Fitting a minibinder to a DUF2155 protein

A tryptophan on a beta strand is the landmark of this site on a DUF2155 domain-containing protein from Rhodobacterales. The site also includes a phenylalanine, a valine, an isoleucine, an arginine and several polar loop residues.

Target sequence: MKSTWHAGAAALLALGLASAAQAQDDVSIGTGAVLRGLDKINGDTLDVTIPSGSAAMIGKLSVTMWECRYPQGDAAADAFAFMTITEPAKAPDPIFSGWMVGSSPAINALDHFRYDVWVLSCTTD

Starting minibinder, 63 residues: QQRRLRRRREIRAAIRRGERMVLSVRRLKRNNGGRNAEALERLERSAIDEAIQDILSAIRRNQ

Predicted complex (target, then binder):
């Protein structure tokens, strides 16, 4: 008596993705991102690697890294990461949702009194 | 090879334009001594959104 409605949708998405991938231009998609966190109160920094679709803690912040894009053929050139950031102890609503630019983190910086978070690179393994 | 280099130059140019635009708004906020804070916050958010859209568009190359 269980319906398998999700199986049909998955098949359609797989076919569509294959076609779109062949039409893609110079942009490559990484497997995750390396982010840097700074605790502005005590000066500590850390680098955390987050696979795409996964979350990790930076101090009190939960950072979900959804997608990291880089210039095709050169992941060291730049990184463009889409992420959401929450502070679970305070609220479930994101305090940040958007793209960060590795070569210019100031464009779309997290506005938090204690923590800075930004993308360093995409992972490609 | 030449197309790849042209696209990279376009991406970097979009980043530089976006950075200049956003930093200009932040300078304006700083120089206003807190006056018009709500309007300047909206202007900054708009500048950020426009910068991101320009960069993503340059990355896509399927205009």
């Amino acid at each position: 008596m269980k319906s398998t409605w999700h199986a049909g949708a998955a098949a359609l998405l797989a076919l569509g993705l294959a076609s779109a991938a062949q039409a893609q231009d110079d942009v490559s998609i990484g497997t995750g991102a390396v982010l840097r966190g700074l605790d502005k109160i005590n000066g500590d920094t850390l680098d955390v690697t987050i696979p795409s679709g996964s979350a990790a803690m930076i101090g009190k912040l939960s950072v979900t890294m959804w997608e990291c894009r880089y210039p095709q053929g050169d992941a060291a050139a730049d990184a463009f990461a889409f992420m959401t950031i929450t502070e679970p102890a305070k609220a479930p609503d994101p305090i940040f949702s958007g793209w960060m630019v590795g070569s210019s983190p100031a464009i779309n910086a997290l506005d938090h009194f204690r923590y800075d978070v930004w993308v360093l690179s995409c992972t490609t393994d | 090879q030449q197309r790849r280099l042209r696209r990279r130059r376009e991406i970097r140019a979009a980043i530089r334009r976006g950075e200049r635009m956003v930093l200009s708004v932040r300078r304006l906020k700083r120089n206003n001594g807190g006056r018009n804070a709500e309007a300047l916050e909206r202007l900054e958010r708009s500048a950020i959104d426009e910068a991101i859209q320009d960069i993503l568009s340059a990355i896509r190359r399927n205009q």

Every structure and outcome here reflects a computed view of the interface, and none is a laboratory measurement.

The binder meets the target with two helices. On the first, Ile15 rests against target Phe80 and Val101, while Glu19 and Arg26 make hydrogen bonds. On the second, Ile52 and Leu56 lie against target Trp99, and Ile55 and Ile59 against target Phe80. Each design makes substitutions in the best binder so far, called the parent.

Problem: After Asn62→Pro, how well does the binder bind?

Solution: Better than before, the prediction says, so this design becomes the parent. Asn62, in the loop after the second helix, has no steady target contact, and proline only grazes target Asp26. Elsewhere, binder Ile52 gains contact with target Ile107. Proline restricts the backbone, so it may help by settling the end of the helix.

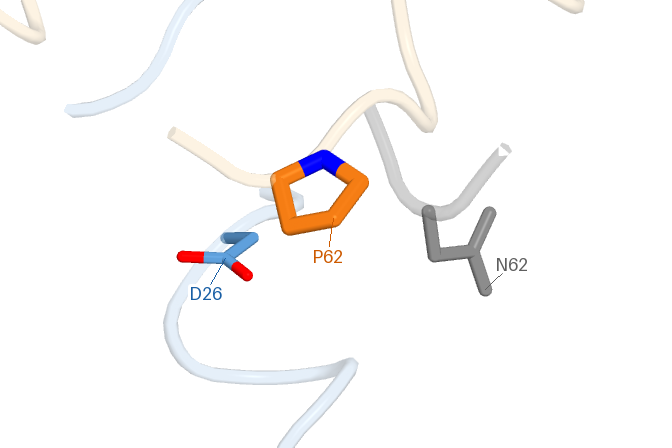
Asn62→Pro near target Asp26, with the old binder laid onto the new pose, the old side chain gray, the new one orange and the target blue. Each close-up shows one of several predicted models, with close polar atoms joined by dashes; the text counts only contacts that most of the models share.

Problem: Does Ile52→Val help, hurt or make no difference?

Solution: It is predicted to hurt badly. Valine, one carbon shorter, still reaches target Trp99 but loses target Ile107, and binder Ile15 comes away from target Phe80. The extra reach of isoleucine appears to matter for seating the binder.

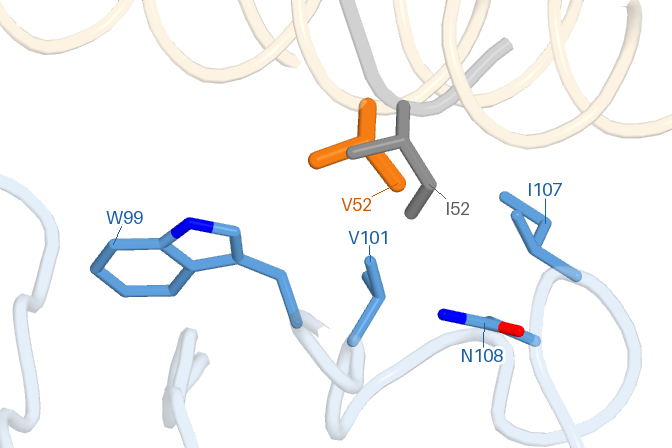
Ile52→Val among target Trp99, Val101, Ile107 and Asn108.

Problem: Is Ile52→Ala predicted to strengthen or weaken binding?

Solution: It is predicted to weaken it greatly. Isoleucine spans target Trp99 and Ile107, whereas the alanine design cannot be placed reliably on the target. As with valine, a smaller side chain probably leaves hydrophobic space unfilled.

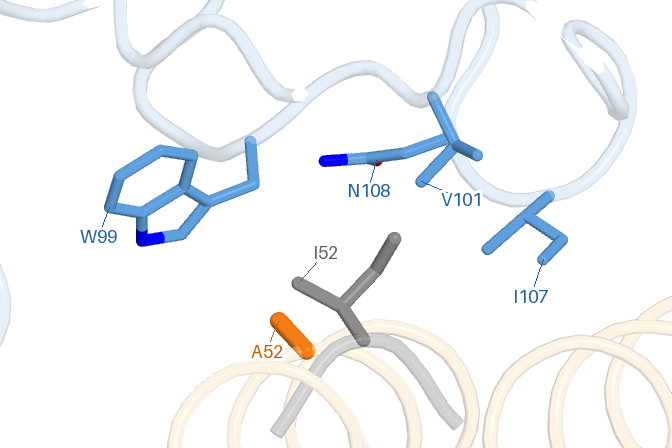
Ile52→Ala with target Trp99, Val101 and Ile107.

Problem: How does the binder fare after Gly18→Leu?

Solution: Its predicted binding is far poorer. Gly18, on the first helix, just brushes target Ile107, and with leucine no convincing complex emerges. The helix may pass too close to the target here to admit a bulky side chain.

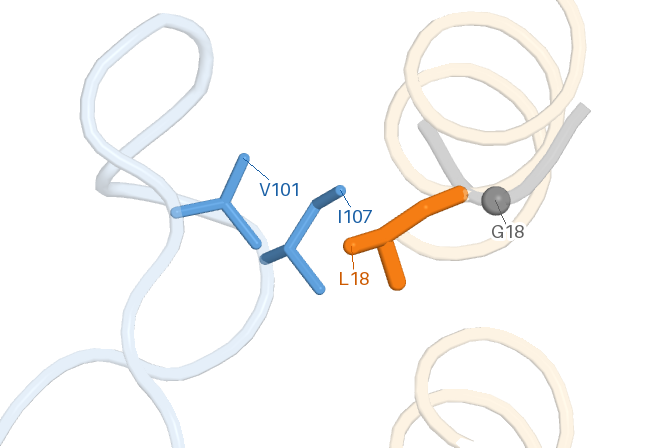
Gly18→Leu laid onto the parent's pose, beside target Val101 and Ile107.

Problem: Is Leu56→Val + Arg60→Tyr helpful, harmful or neutral?

Solution: Harmful, by the prediction. On the second helix, Arg60 sits near the like charge of target Arg69. Tyrosine instead hydrogen-bonds to target Glu67 and Arg69 and leans on that arginine and target Trp99. Val56 keeps the tryptophan contact, binder Ile11 gains target Phe80, and binder Ile55 shifts from that ring to target Val101. The added contacts do not explain the decline, though valine's smaller size and poorer fit in helices might.

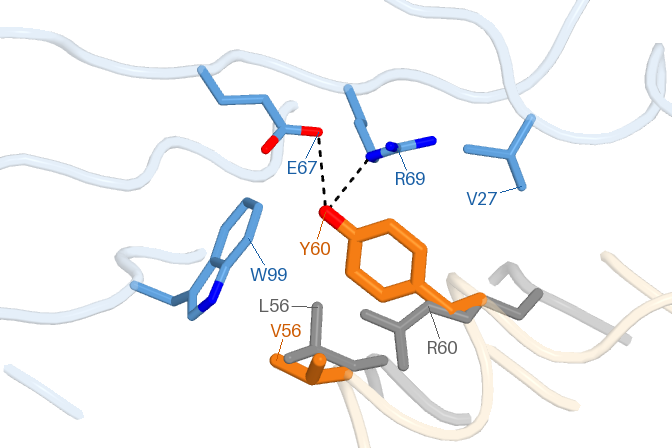
Leu56→Val + Arg60→Tyr with target Glu67, Arg69 and Trp99.

Problem: Should Gly18→Met + Ala51→Val strengthen or weaken binding?

Solution: Much weaker binding is expected. Gly18 and Ala51, one on each helix, both skim target Ile107, and enlarging them leaves the binder's placement uncertain. Crowding would fit the Gly18→Leu result, although either substitution could be responsible.

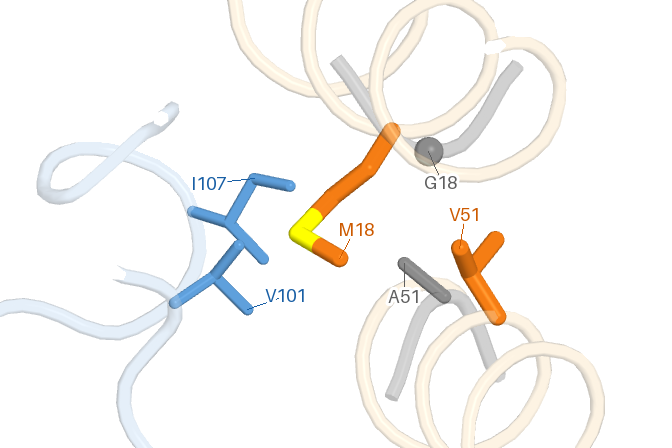
Gly18→Met + Ala51→Val laid onto the parent's pose, near target Val101 and Ile107.

Problem: With Arg7→Gln + Arg9→Leu, how well does the binder bind?

Solution: It is predicted to bind better, and both substitutions carry forward. Early in the first helix, Arg7 lies against target Asp26, while glutamine lightly touches target Gln72. Position 9 has no steady target contact either way, and binder Ile52 loses target Ile107. The contacts offer no clear explanation, but thinning a run of arginines may reduce repulsion within the helix.

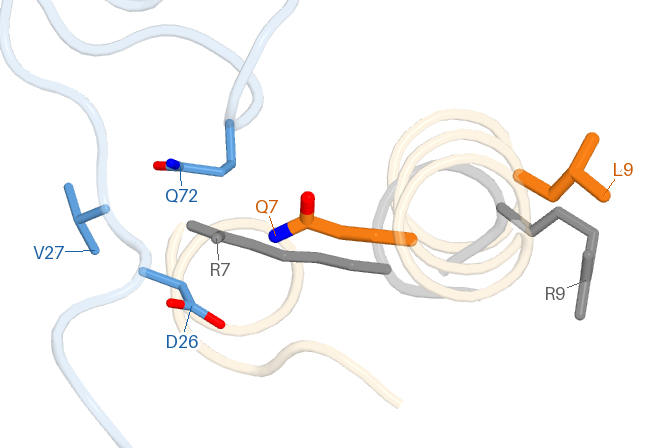
Arg7→Gln + Arg9→Leu with target Asp26, Val27 and Gln72.

Problem: Does Glu50→Leu + Leu56→Phe help, hurt or change nothing?

Solution: It hurts predicted binding. Position 50, on the second helix, makes no lasting target contact with either side chain. Phe56 keeps leucine's contact with target Trp99 and adds target Arg69 and Phe80. The ring may fit awkwardly, or losing a charge at position 50 may cost the binder something, and this pair cannot separate the two.

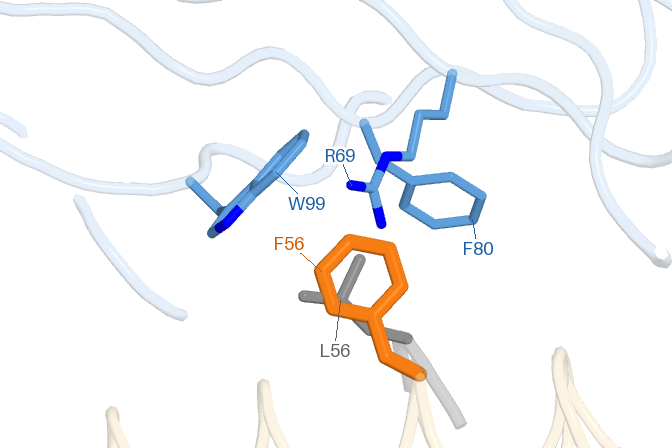
Leu56→Phe against target Arg69, Phe80 and Trp99.

Problem: Is Ile15→Arg + Pro62→Arg expected to strengthen or weaken binding?

Solution: It is expected to weaken it sharply. In this parent, Ile15 rests on target Val101 and Pro62 on target Asp26, but the new design has no dependable bound arrangement. Pushing a charge into the hydrophobic patch at position 15 is a plausible cause, though the helpful proline disappears too.

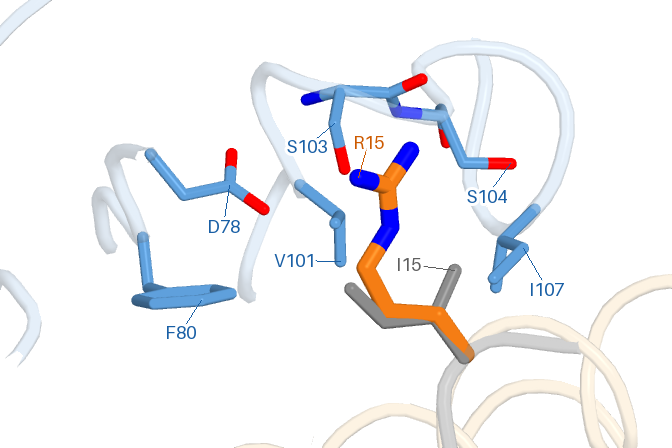
Ile15→Arg laid onto the parent's pose, among target Asp78, Phe80, Val101 and Ile107.

Problem: After Ile59→Leu + Arg60→Glu, where does binding stand?

Solution: Predicted binding improves, making this the new parent. Late in the second helix, Leu59 keeps isoleucine's contact with target Phe80 and also reaches target Arg69. Glu60 forms a salt bridge with that arginine, where Arg60 had presented a like charge. Binder Gln7 gains a hydrogen bond to the backbone of target Gln72, and binder Ile11 meets target Phe80. Turning repulsion into attraction is a likely contributor, but neither substitution is tested alone.

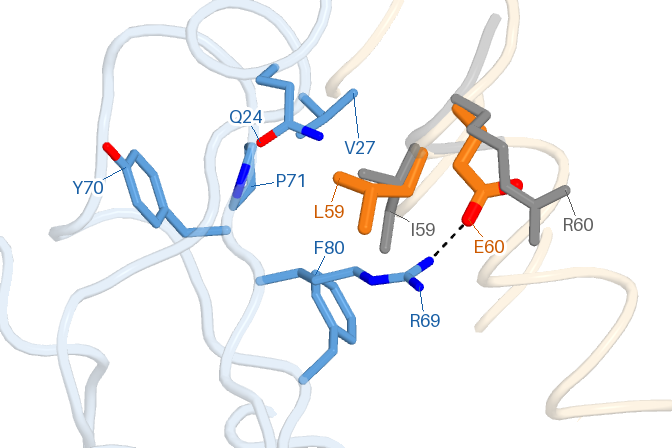
Ile59→Leu + Arg60→Glu with target Arg69, Pro71 and Phe80.

Problem: How does Gln7→Lys + Glu19→Val rate: helpful, harmful or neutral?

Solution: Very harmful, as modelled. In the parent, Gln7 bonds to the backbone of target Gln72, while Glu19 hydrogen-bonds to target Ser104 and lies against it and target Ile107. The new design cannot be positioned with confidence. Valine cannot make glutamate's hydrogen bond, which may account for part of the loss.

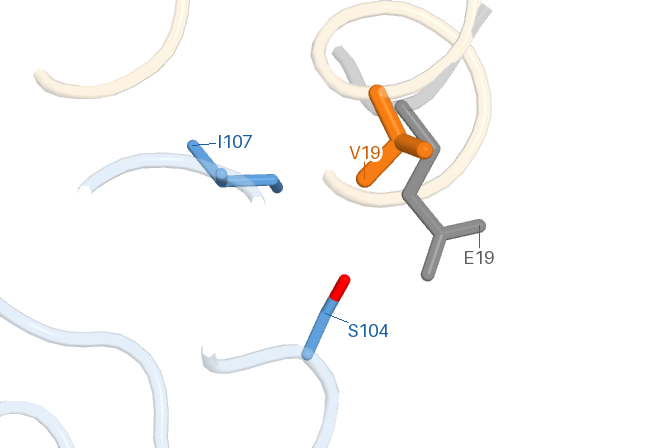
Glu19→Val laid onto the parent's pose, beside target Ser104 and Ile107.

Problem: Is Leu56→Phe + Glu60→Arg predicted to tighten or loosen binding?

Solution: It is predicted to loosen it. Phe56 again extends from target Trp99 to target Arg69 and Phe80. Arg60 gives up the salt bridge and only grazes target Asp26 and Val27. The contacts recently gained by binder Gln7, Ile11 and Leu59 also vanish. This fits a preference for negative charge at position 60, although phenylalanine may share the blame.

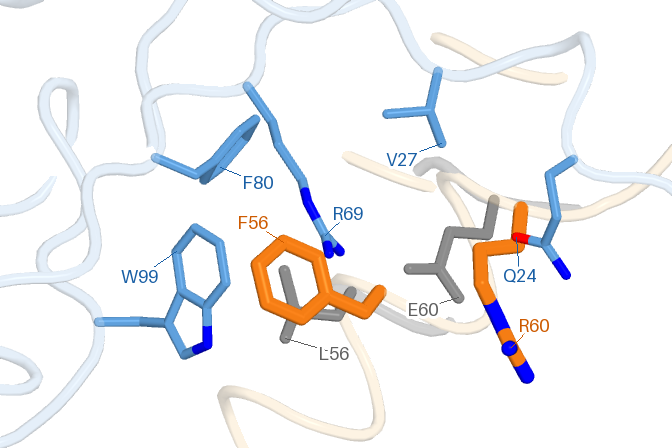
Leu56→Phe + Glu60→Arg with target Val27, Arg69, Phe80 and Trp99.

Problem: After Asp54→Glu, how well does the binder bind?

Solution: About as well as before in the prediction, so the parent stays. Neither side chain at this second-helix position engages the target steadily, and the charge is unchanged, which probably explains the indifference.

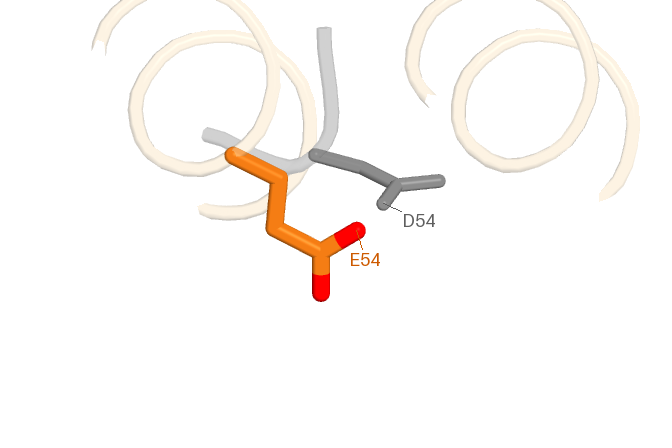
Asp54→Glu, with no target residue close enough to draw.

Problem: Does Ile52→Tyr + Leu56→Phe help, hurt or leave things level?

Solution: It is computed to hurt severely. Both original side chains sit against target Trp99, and with two aromatic replacements the binding mode becomes uncertain. The rings, about one helical turn apart, may crowd the tryptophan and each other.

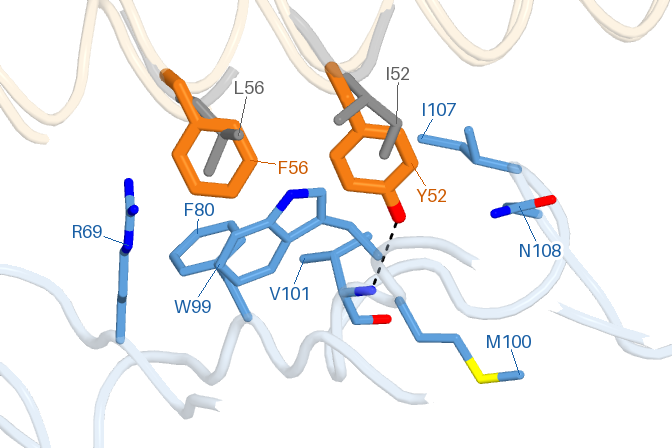
Ile52→Tyr + Leu56→Phe among target Phe80, Trp99, Val101 and Ile107.

Problem: Should Ile48→Val + Ala51→Tyr make binding stronger or weaker?

Solution: Far weaker, according to the prediction. On the second helix, Val48 retains isoleucine's contact with target Asn108. Where Ala51 skims target Ile107, tyrosine presses on target Val101 and Ile107 and hydrogen-bonds to target Ser104. Binder Val22 and Leu23 also reach target Ile107, and binder Ile55 reaches target Val101. These gains do not explain the result, though the large ring may distort the fit of the helices.

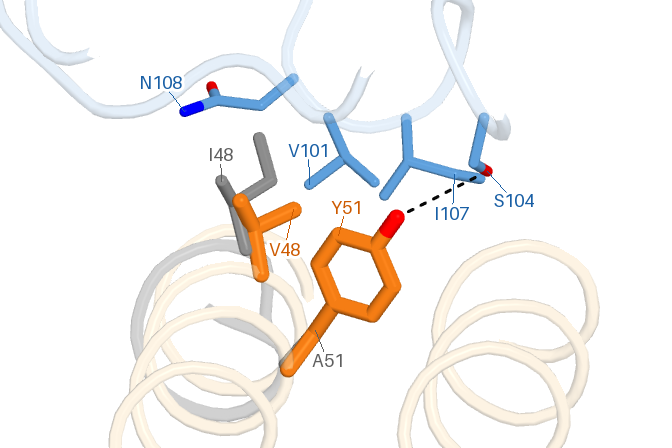
Ile48→Val + Ala51→Tyr with target Val101, Ser104, Ile107 and Asn108.

Problem: How does the binder fare after Glu19→Ile?

Solution: It is predicted to bind far less well. Glutamate contacts target Ser104 and Ile107, whereas the isoleucine design yields no trustworthy complex. This substitution isolates position 19 and agrees with the earlier valine design, suggesting that a branched hydrophobic side chain cannot stand in for glutamate's reach and hydrogen bond.

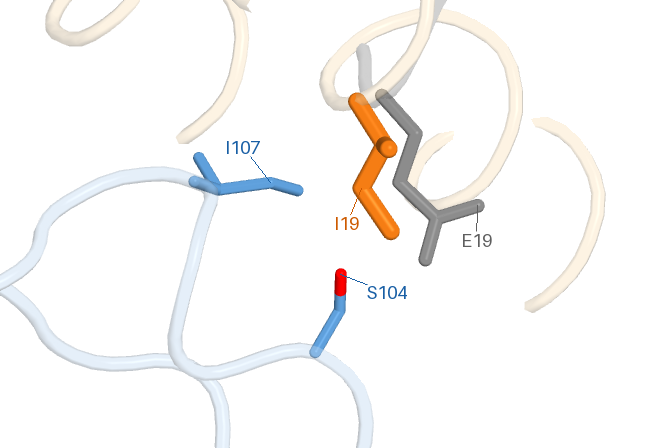
Glu19→Ile laid onto the parent's pose, near target Ser104 and Ile107.

The best design overall carries Arg7→Gln + Arg9→Leu + Ile59→Leu + Arg60→Glu + Asn62→Pro. Its predicted binding is far better than that of the starting binder, and its interface is modelled with confidence.

Final sequence: QQRRLRQRLEIRAAIRRGERMVLSVRRLKRNNGGRNAEALERLERSAIDEAIQDILSALERPQ

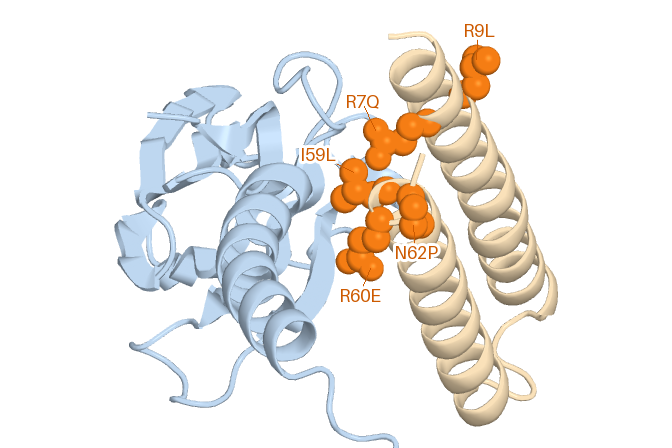
The final complex, with the target pale blue, the binder pale orange and the side chains that differ from the start as orange spheres.

For this target, the predictions favor a core of medium-sized aliphatic side chains. Binder Ile52 and Leu56 cover target Trp99; binder Ile11, Ile55 and Leu59 gather around target Phe80; and binder Ile15 and Ile48 meet target Val101 and Asn108, respectively. The evidence is clearest for isoleucine at position 52, where even valine is costly.

Around that core, they favor matched polar partners: binder Glu19 for target Ser104 and, on evidence from paired substitutions, binder Glu60 for target Arg69. In the final model, binder Arg8 also forms a salt bridge with target Asp74, Gln7 bonds to the target backbone at Gln72, and Arg26 does so at Ala106 and Ile107. Proline is preferred over asparagine at binder position 62.

The predictions argue against bulk at binder position 18, a shorter side chain at 52 and a branched hydrophobic residue at 19. Less directly, they discourage enlarging Ala51, placing arginine at 15 or 60, and putting aromatic rings at 52 or 56. Several designs touch more of the target and still fare worse, so added contacts alone are a poor reason to keep a substitution.